Three helices on one face: swaps in a minibinder for a DUF3892 domain

Start with a phenylalanine. It sits on a helix of the target, a bacterial DUF3892 domain-containing protein, and its aromatic ring is greasy surface that a binder can cover. A lysine and a glutamate share that helix, so charge lies right beside the grease. The binder is an 83-residue minibinder of three helices. Every structure here is modelled, and every effect on binding is a computed interface score; nothing has been measured at the bench.

Target sequence: MAVRIICINKSEGYHENPHEAVSYYGWENEMTKERGRTDRVTMVKFMKEGGSAYVTDRFEKKVYCQVKKSSRGTEFLQTTSDGRLTNNLLELLECR

Starting binder sequence: QADEFRAILREAVRAFRRMRRGRRSSEDEAFRVFRRASRALDRQENRIRDRRERRRYERIYRRAKSELQTAFLAAMDALDQRD

Structure prediction before any mutation:
Amino acid sequence: MAVRIICINKSEGYHENPHEAVSYYGWENEMTKERGRTDRVTMVKFMKEGGSAYVTDRFEKKVYCQVKKSSRGTEFLQTTSDGRLTNNLLELLECR
Amino acid sequence: QADEFRAILREAVRAFRRMRRGRRSSEDEAFRVFRRASRALDRQENRIRDRRERRRYERIYRRAKSELQTAFLAAMDALDQRD
């Protein structure tokens, strides 16, 4: 079981790579329904240290994330499905 | 076998709770606890050689990893908010 990402927060301004706009990832513990929010830098380090994260698509399927790096060197999370990168994180609602 | 997974998780959770209460704890310390506990869970799961037994404990192992990950992230949030 991994951390489920349920919402994001985006920073203001122009971003050529829309994944760089994500400042926070909101997550939920599946068992307790406890929620938290973690900044992008900390979330990337969490993934590198063996953490796992996913989003649920509209069919209740888990779509797992991996760490990606933009041409500018900014690291972020992006979903993958069947070996292909997908944009499921960018479709999430803003965390309240 | 179930007791080993739960013991590893409990030790890590106790450490995170101390960090949330203490003034000297750092993000680096939280990452060290997370890394150690995650590796210990993986080693314990890999020690199960029998396929039927491995499937039996798969849910317990995955739950322990999930709880470890959320406990760690909650601890990181608490450390960050001290500033």
């Amino acid at each position: 079981m991994a951390v489920r990402i349920i919402c994001i927060n985006k920073s203001e301004g122009y971003h050529e790579n829309p994944h760089e706009a994500v400042s926070y990832y909101g997550w939920e513990n599946e068992m307790t329904k406890e929620r938290g929010r973690t900044d992008r830098v900390t979330m990337v380090k969490f993934m590198k240290e063996g953490g796992s994260a996913y989003v649920t698509d509209r069919f209740e399927k888990k779509v797992y994330c991996q760490v990606k790096k933009s041409s500018r060197g900014t690291e972020f999370l992006q979903t993958t499905s069947d070996g292909r990168l997908t944009n499921n994180l960018l479709e999430l609602l803003e965390c309240r | 076998q179930a007791d080993e997974f739960r013991a590893i998780l409990r030790e890590a959770v106790r450490a995170f709770r101390r960090m949330r209460r203490g003034r000297r704890s750092s993000e680096d310390e939280a990452f060290r606890v997370f890394r150690r506990a995650s590796r210990a869970l993986d080693r314990q799961e890999n020690r199960i050689r029998d396929r039927r037994e491995r499937r039996r404990y798969e849910r317990i192992y995955r739950r322990a990893k999930s709880e470890l990950q959320t406990a760690f992230l909650a601890a990181m949030d608490a450390l960050d908010q001290r500033d």

That phenylalanine is target F46. In the starting model, binder F31 and F34 on helix 2 pack around it and its neighbors K45 and E49, while binder D28 and R35 form salt bridges with K45 and E49. Binder helix 3 runs past F46 too, using Q69, F72 and L73, and reaches target V3, W27 and M1. Each variant below is compared with the parent sequence, meaning the best design so far.

1. For binding to the target, D77E is predicted to be beneficial, by a clear margin. Position 77 is on binder helix 3, where D77 only grazes target G36 and R37. E77 packs on G36, and its side chain hydrogen-bonds to the backbone of R37. The likely reason is reach: glutamate carries the same charge on a longer side chain. E77 joins the parent sequence.

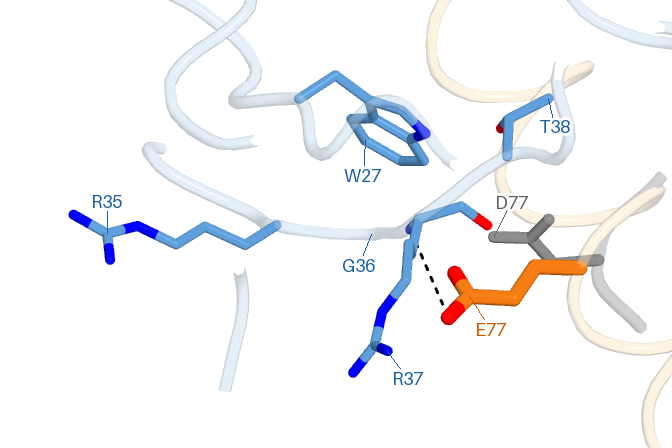
Close-up of D77E, with the old side chain in gray, the new one in orange, and target residues including G36 and R37 in blue. Here and below, any dashes link polar atoms that lie close in one sampled model; the text goes by what most predictions agree on, which may be fewer bonds.

2. A change is made to the binder: M76N. The predicted outcome for binding is no real change. M76 is a neighbor on helix 3, lightly touching target T42, and N76 touches it just as lightly. Binder F31 gains some packing on T42. Methionine is greasy and asparagine polar, so this edge contact probably asks little of either. The parent sequence keeps M76.

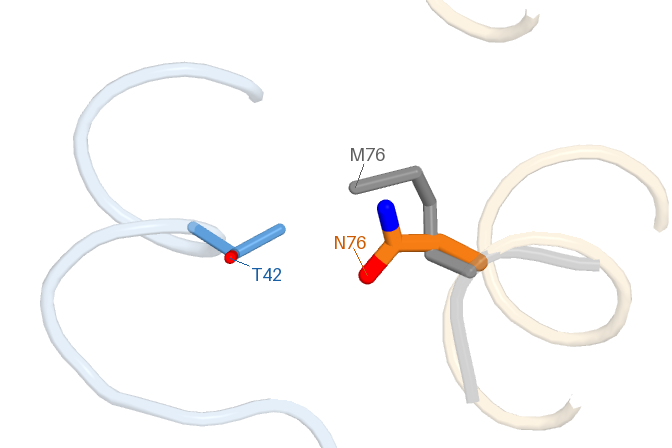
Close-up of M76N beside target T42.

3. The R20Y swap is predicted to spare affinity for the target. R20 is on binder helix 1, at the rim, with a faint contact to target E34. Opposite charges could attract here, but Y20 loses the contact and the prediction hardly moves, so the arginine was probably contributing little. R20 stays.

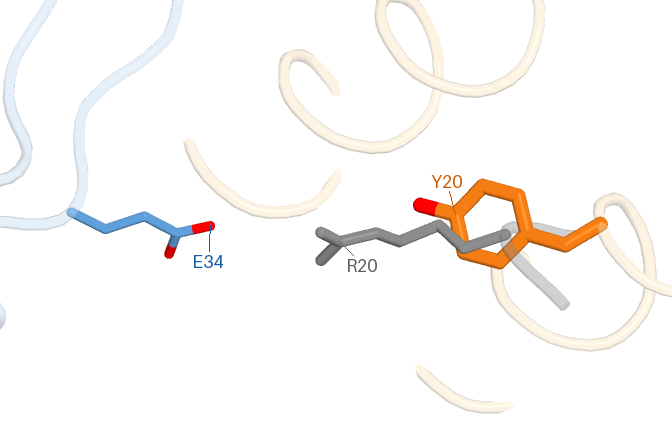
Close-up of R20Y near target E34.

4. For binding to the target, R20Q is predicted to be inconsequential. The same helix 1 position now carries a neutral, polar side chain, and Q20 holds no steady contact with the target. Losing the positive charge near target E34 again appears to cost nothing noticeable. The parent sequence is unchanged.

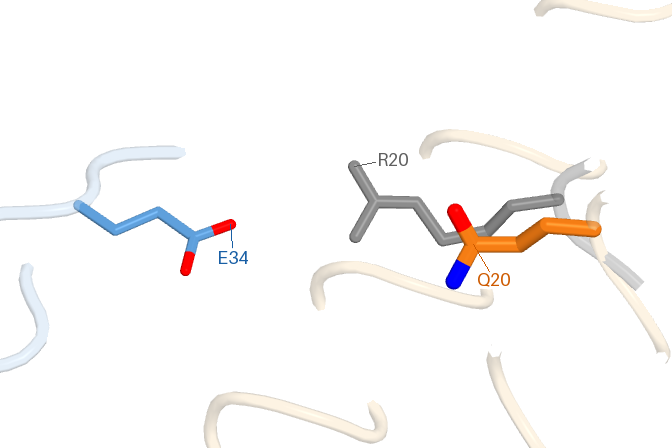
Close-up of R20Q near target E34.

5. A change is made to the binder: R20L. The predicted outcome is no meaningful change. L20 is greasy where R20 was charged, and it too leaves E34 without a steady partner. Elsewhere, binder R35 adds packing on target E49, with no visible benefit overall. The position seems too peripheral for its chemistry to matter much. R20 is kept.

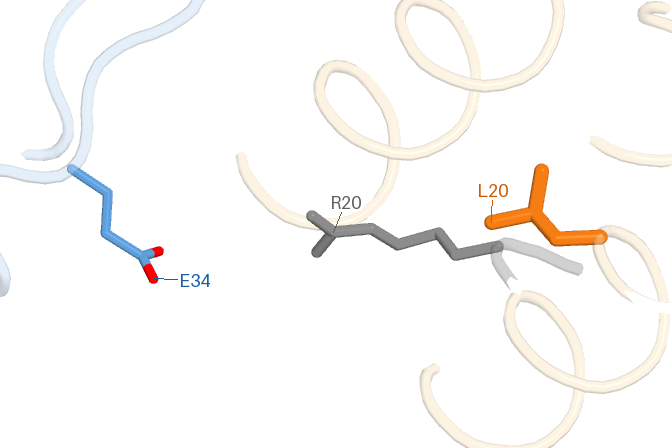
Close-up of R20L near target E34.

6. The F34Y swap is predicted to compromise affinity for the target severely. F34 is on binder helix 2, packed on target F46 and E49. Tyrosine keeps the aromatic ring and adds one hydroxyl, yet the model no longer settles on a trustworthy placement, so there are no new contacts to read. A plausible inference is that the added polar group is poorly tolerated in this packed spot. F34 stays.

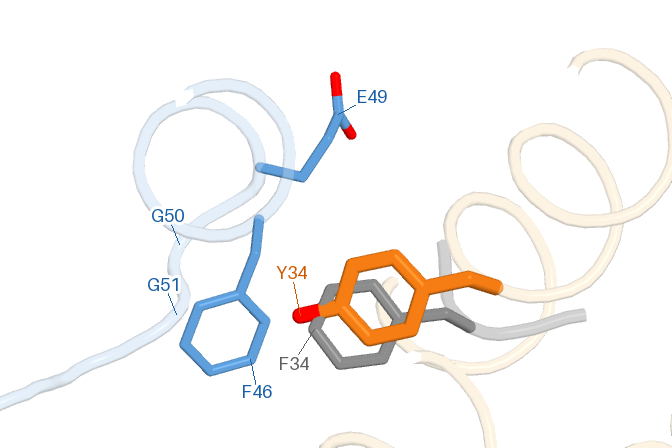
Close-up of F34Y with target F46, E49, G50 and G51.

7. For binding to the target, Q69F is predicted to be strongly harmful. Q69, on helix 3, does two jobs in the parent: it packs on target F46, and its side chain hydrogen-bonds to the backbone of S52. With F69 the docked arrangement becomes unreliable. Phenylalanine's side chain cannot make that hydrogen bond, which may be much of the problem. Q69 remains.

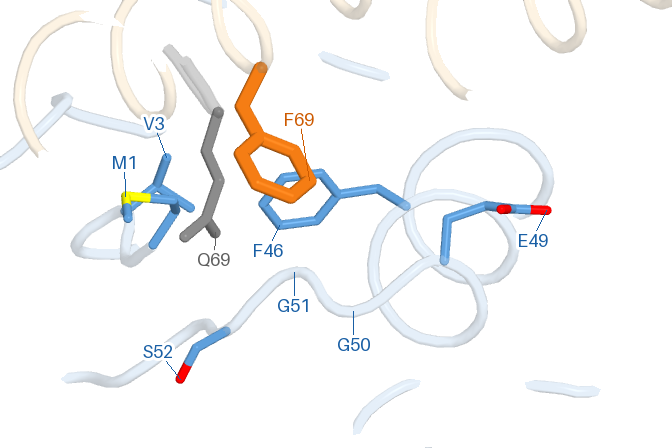
Close-up of Q69F among target residues including M1, F46, G51 and S52.

8. A change is made to the binder: R20F. The predicted outcome for binding is no change worth noting. Back on helix 1, F20 makes no steady contact in place of R20's faint touch on target E34. Aromatic, polar or aliphatic, the replacements tried here all land level with arginine, which fits a position at the margin. R20 carries on.

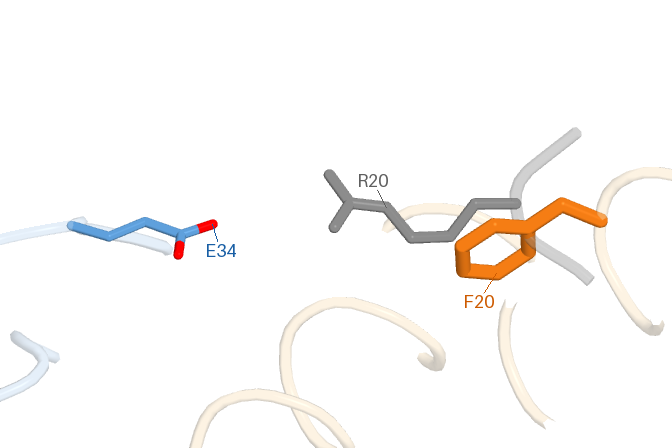
Close-up of R20F near target E34.

9. The F31D swap is predicted to compromise affinity for the target, and heavily. F31 is on helix 2, packed on target K45 and E49. D31 trades a large aromatic for a small, negatively charged side chain, and the model loses any dependable docking. Target K45 might welcome a negative charge, but that evidently does not rescue the variant; the loss of greasy bulk is the likelier influence. F31 stays.

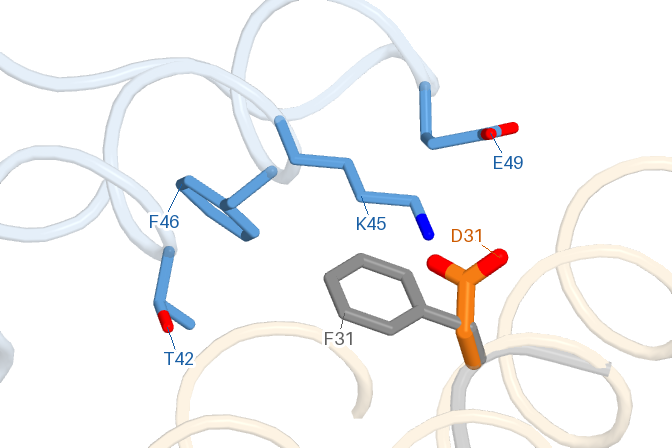
Close-up of F31D laid onto the earlier design's pose, with target T42, K45, F46 and E49.

10. For binding to the target, A74I is predicted to be inconsequential. A74 is on helix 3, grazing target W27 and E34. I74 packs properly on W27, and binder S66 gains hydrogen bonds to target N29, including one from its backbone. Meanwhile Q69 loses its hydrogen bond to the S52 backbone. These gains and losses may offset one another, though the contacts cannot prove it. A74 is retained.

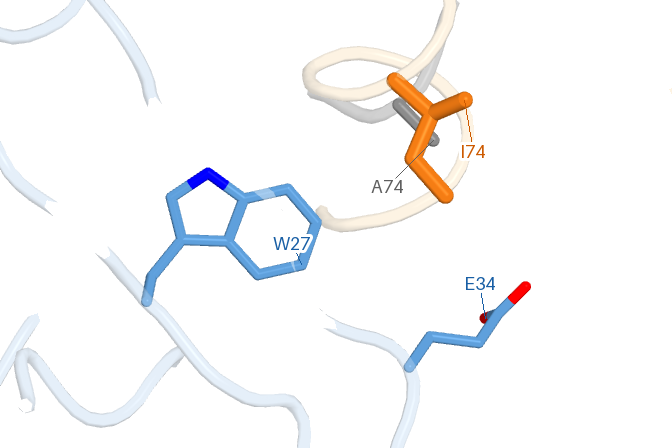
Close-up of A74I beside target W27 and E34.

11. A change is made to the binder: S66L. The predicted outcome for binding is a large improvement. S66, on helix 3, is a small polar residue packed on target M1. L66 instead packs on target V3, N29 and M31, and binder T70 adds packing on E34. Leucine's larger, greasy side chain probably suits V3 and M31 better than serine does. L66 enters the parent sequence alongside E77.

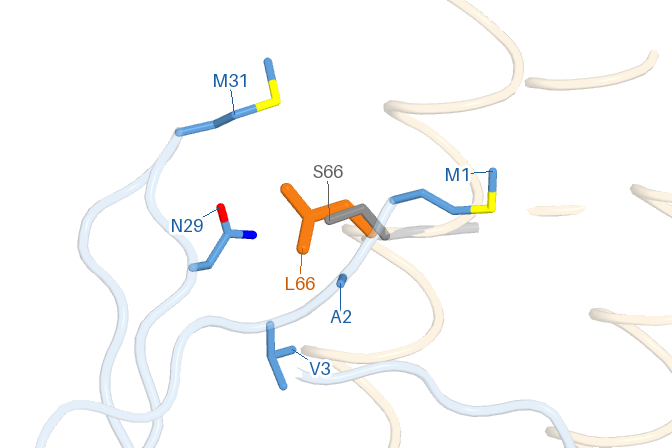
Close-up of S66L with target M1, A2, V3, N29 and M31.

12. The E45Y swap is predicted to spare affinity for the target. Binder E45 is on helix 2 but holds no steady contact with the target, and neither does Y45. Exchanging a charged side chain for an aromatic one therefore changes nothing at the interface that the model can see. E45 stays in the parent sequence.

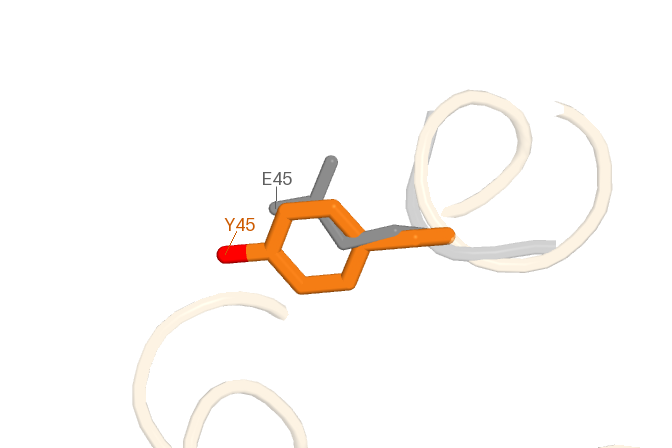
Close-up of E45Y, with no target residue close enough to be drawn.

13. For binding to the target, L73F is predicted to be very harmful. L73 is on helix 3, packed among target V3, W27 and F46. Phenylalanine is also greasy, so the trouble is unlikely to be polarity; its larger ring may simply not fit among those neighbors. The model offers no reliable docking for F73, so this remains an inference. L73 is kept.

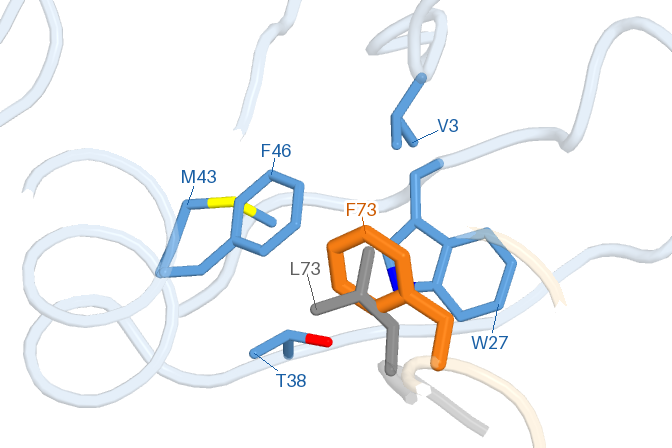
Close-up of L73F with target residues including V3, W27 and F46.

14. A change is made to the binder: R62K. The predicted outcome is no appreciable change. R62, near the start of helix 3, packs on target M1, and K62 does the same while keeping the positive charge. That similarity probably explains the level result. Binder E77 loses its packing on target G36, apparently without much cost. The parent sequence keeps R62.

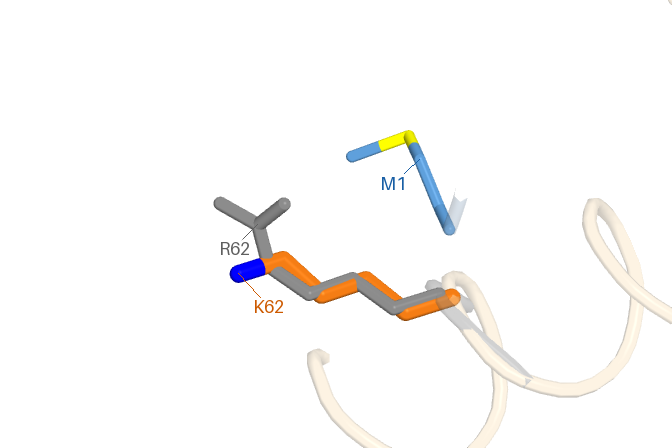
Close-up of R62K beside target M1.

15. The E27K swap is predicted to spare affinity for the target. Position 27 is on helix 2, and neither E27 nor K27 makes steady contact, so even a reversed charge has little to act on directly. Two changes appear elsewhere: binder D80 sits near target D39, a like-charge pairing, and E77 again drops its packing on G36. E27 stays.

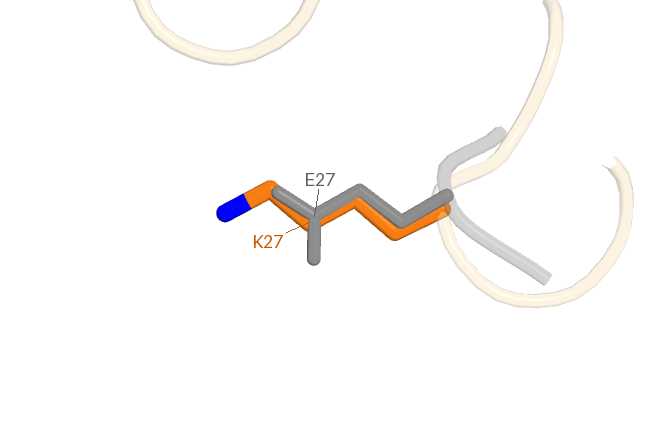
Close-up of E27K, with no target residue close enough to be drawn.

16. For binding to the target, E77N is predicted to be harmful, by a wide margin. In the parent, E77 packs on target G36 and hydrogen-bonds through its side chain to the backbone of R37. N77 is shorter and uncharged, and keeps only a glancing touch on R37. Since the previous two variants lose the G36 packing harmlessly, the missing hydrogen bond is the stronger suspect. E77 is retained.

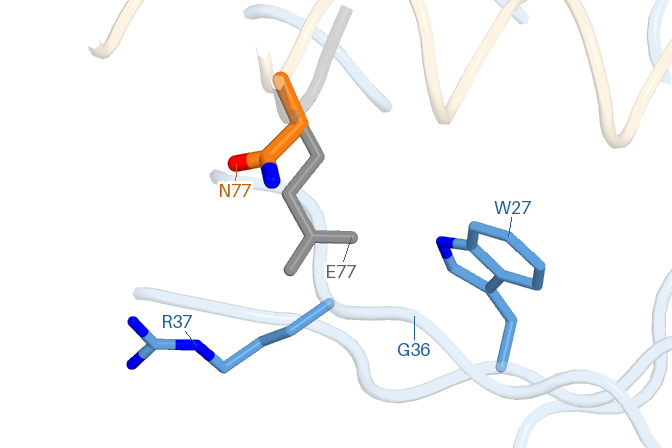
Close-up of E77N with target W27, G36 and R37.

17. A change is made to the binder: A78I. The predicted outcome for binding is no change. A78 is on helix 3 but lacks steady contact with the target, and the bulkier I78 finds none either. As with E27K, D80 comes near target D39 and E77 loses its packing on G36. Extra greasy bulk probably gains little where it meets no partner. A78 stays.

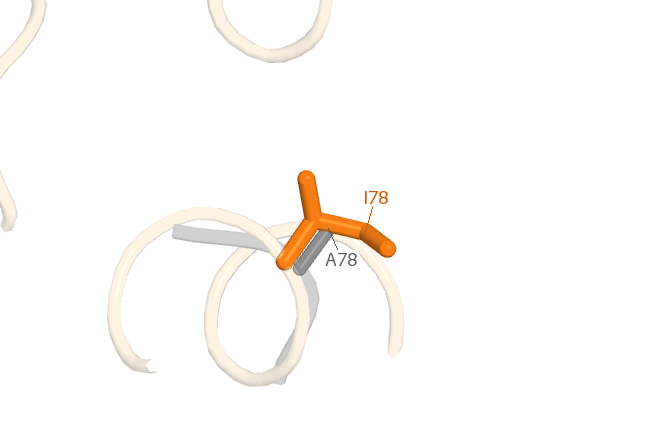
Close-up of A78I, with no target residue close enough to be drawn.

The best design overall is therefore the starting sequence with two swaps, D77E and S66L, and it is predicted to bind far better than the start.

Final binder sequence: QADEFRAILREAVRAFRRMRRGRRSSEDEAFRVFRRASRALDRQENRIRDRRERRRYERIYRRAKLELQTAFLAAMEALDQRD

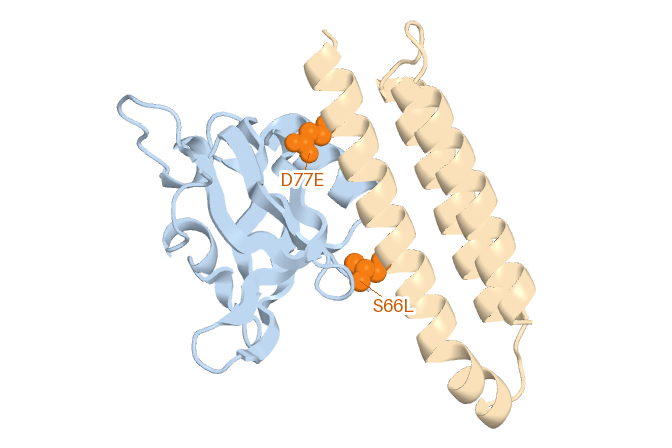
The whole final complex, with the target in pale blue, the binder in pale orange, and the side chains that differ from the start as orange spheres.

So what does this target want from a binder? Around target F46, the predictions favor phenylalanine at binder positions 31 and 34 and leucine at 73. Aspartate at 31, tyrosine at 34 and phenylalanine at 73 all fare far worse, so greasy character alone is not enough: size and small polar additions seem to count too. Position 69 favors glutamine, which can pack and hydrogen-bond at once; phenylalanine there is strongly disfavored.

Toward target V3 and M31, position 66 favors a greasy leucine over serine. Near target R37, position 77 favors glutamate, long enough to hydrogen-bond to the backbone; aspartate and asparagine both do worse. D28 and R35 form salt bridges with target K45 and E49 in the final model, but no swap tests them, so their value stays open.

Other places are forgiving. Position 20 accepts every replacement tried, and the single swaps at 27, 45, 62, 74, 76 and 78 make little difference. The predictions favor guarding the packed center, matching side-chain length to the target's backbone, and expecting little from swaps that never reach the target.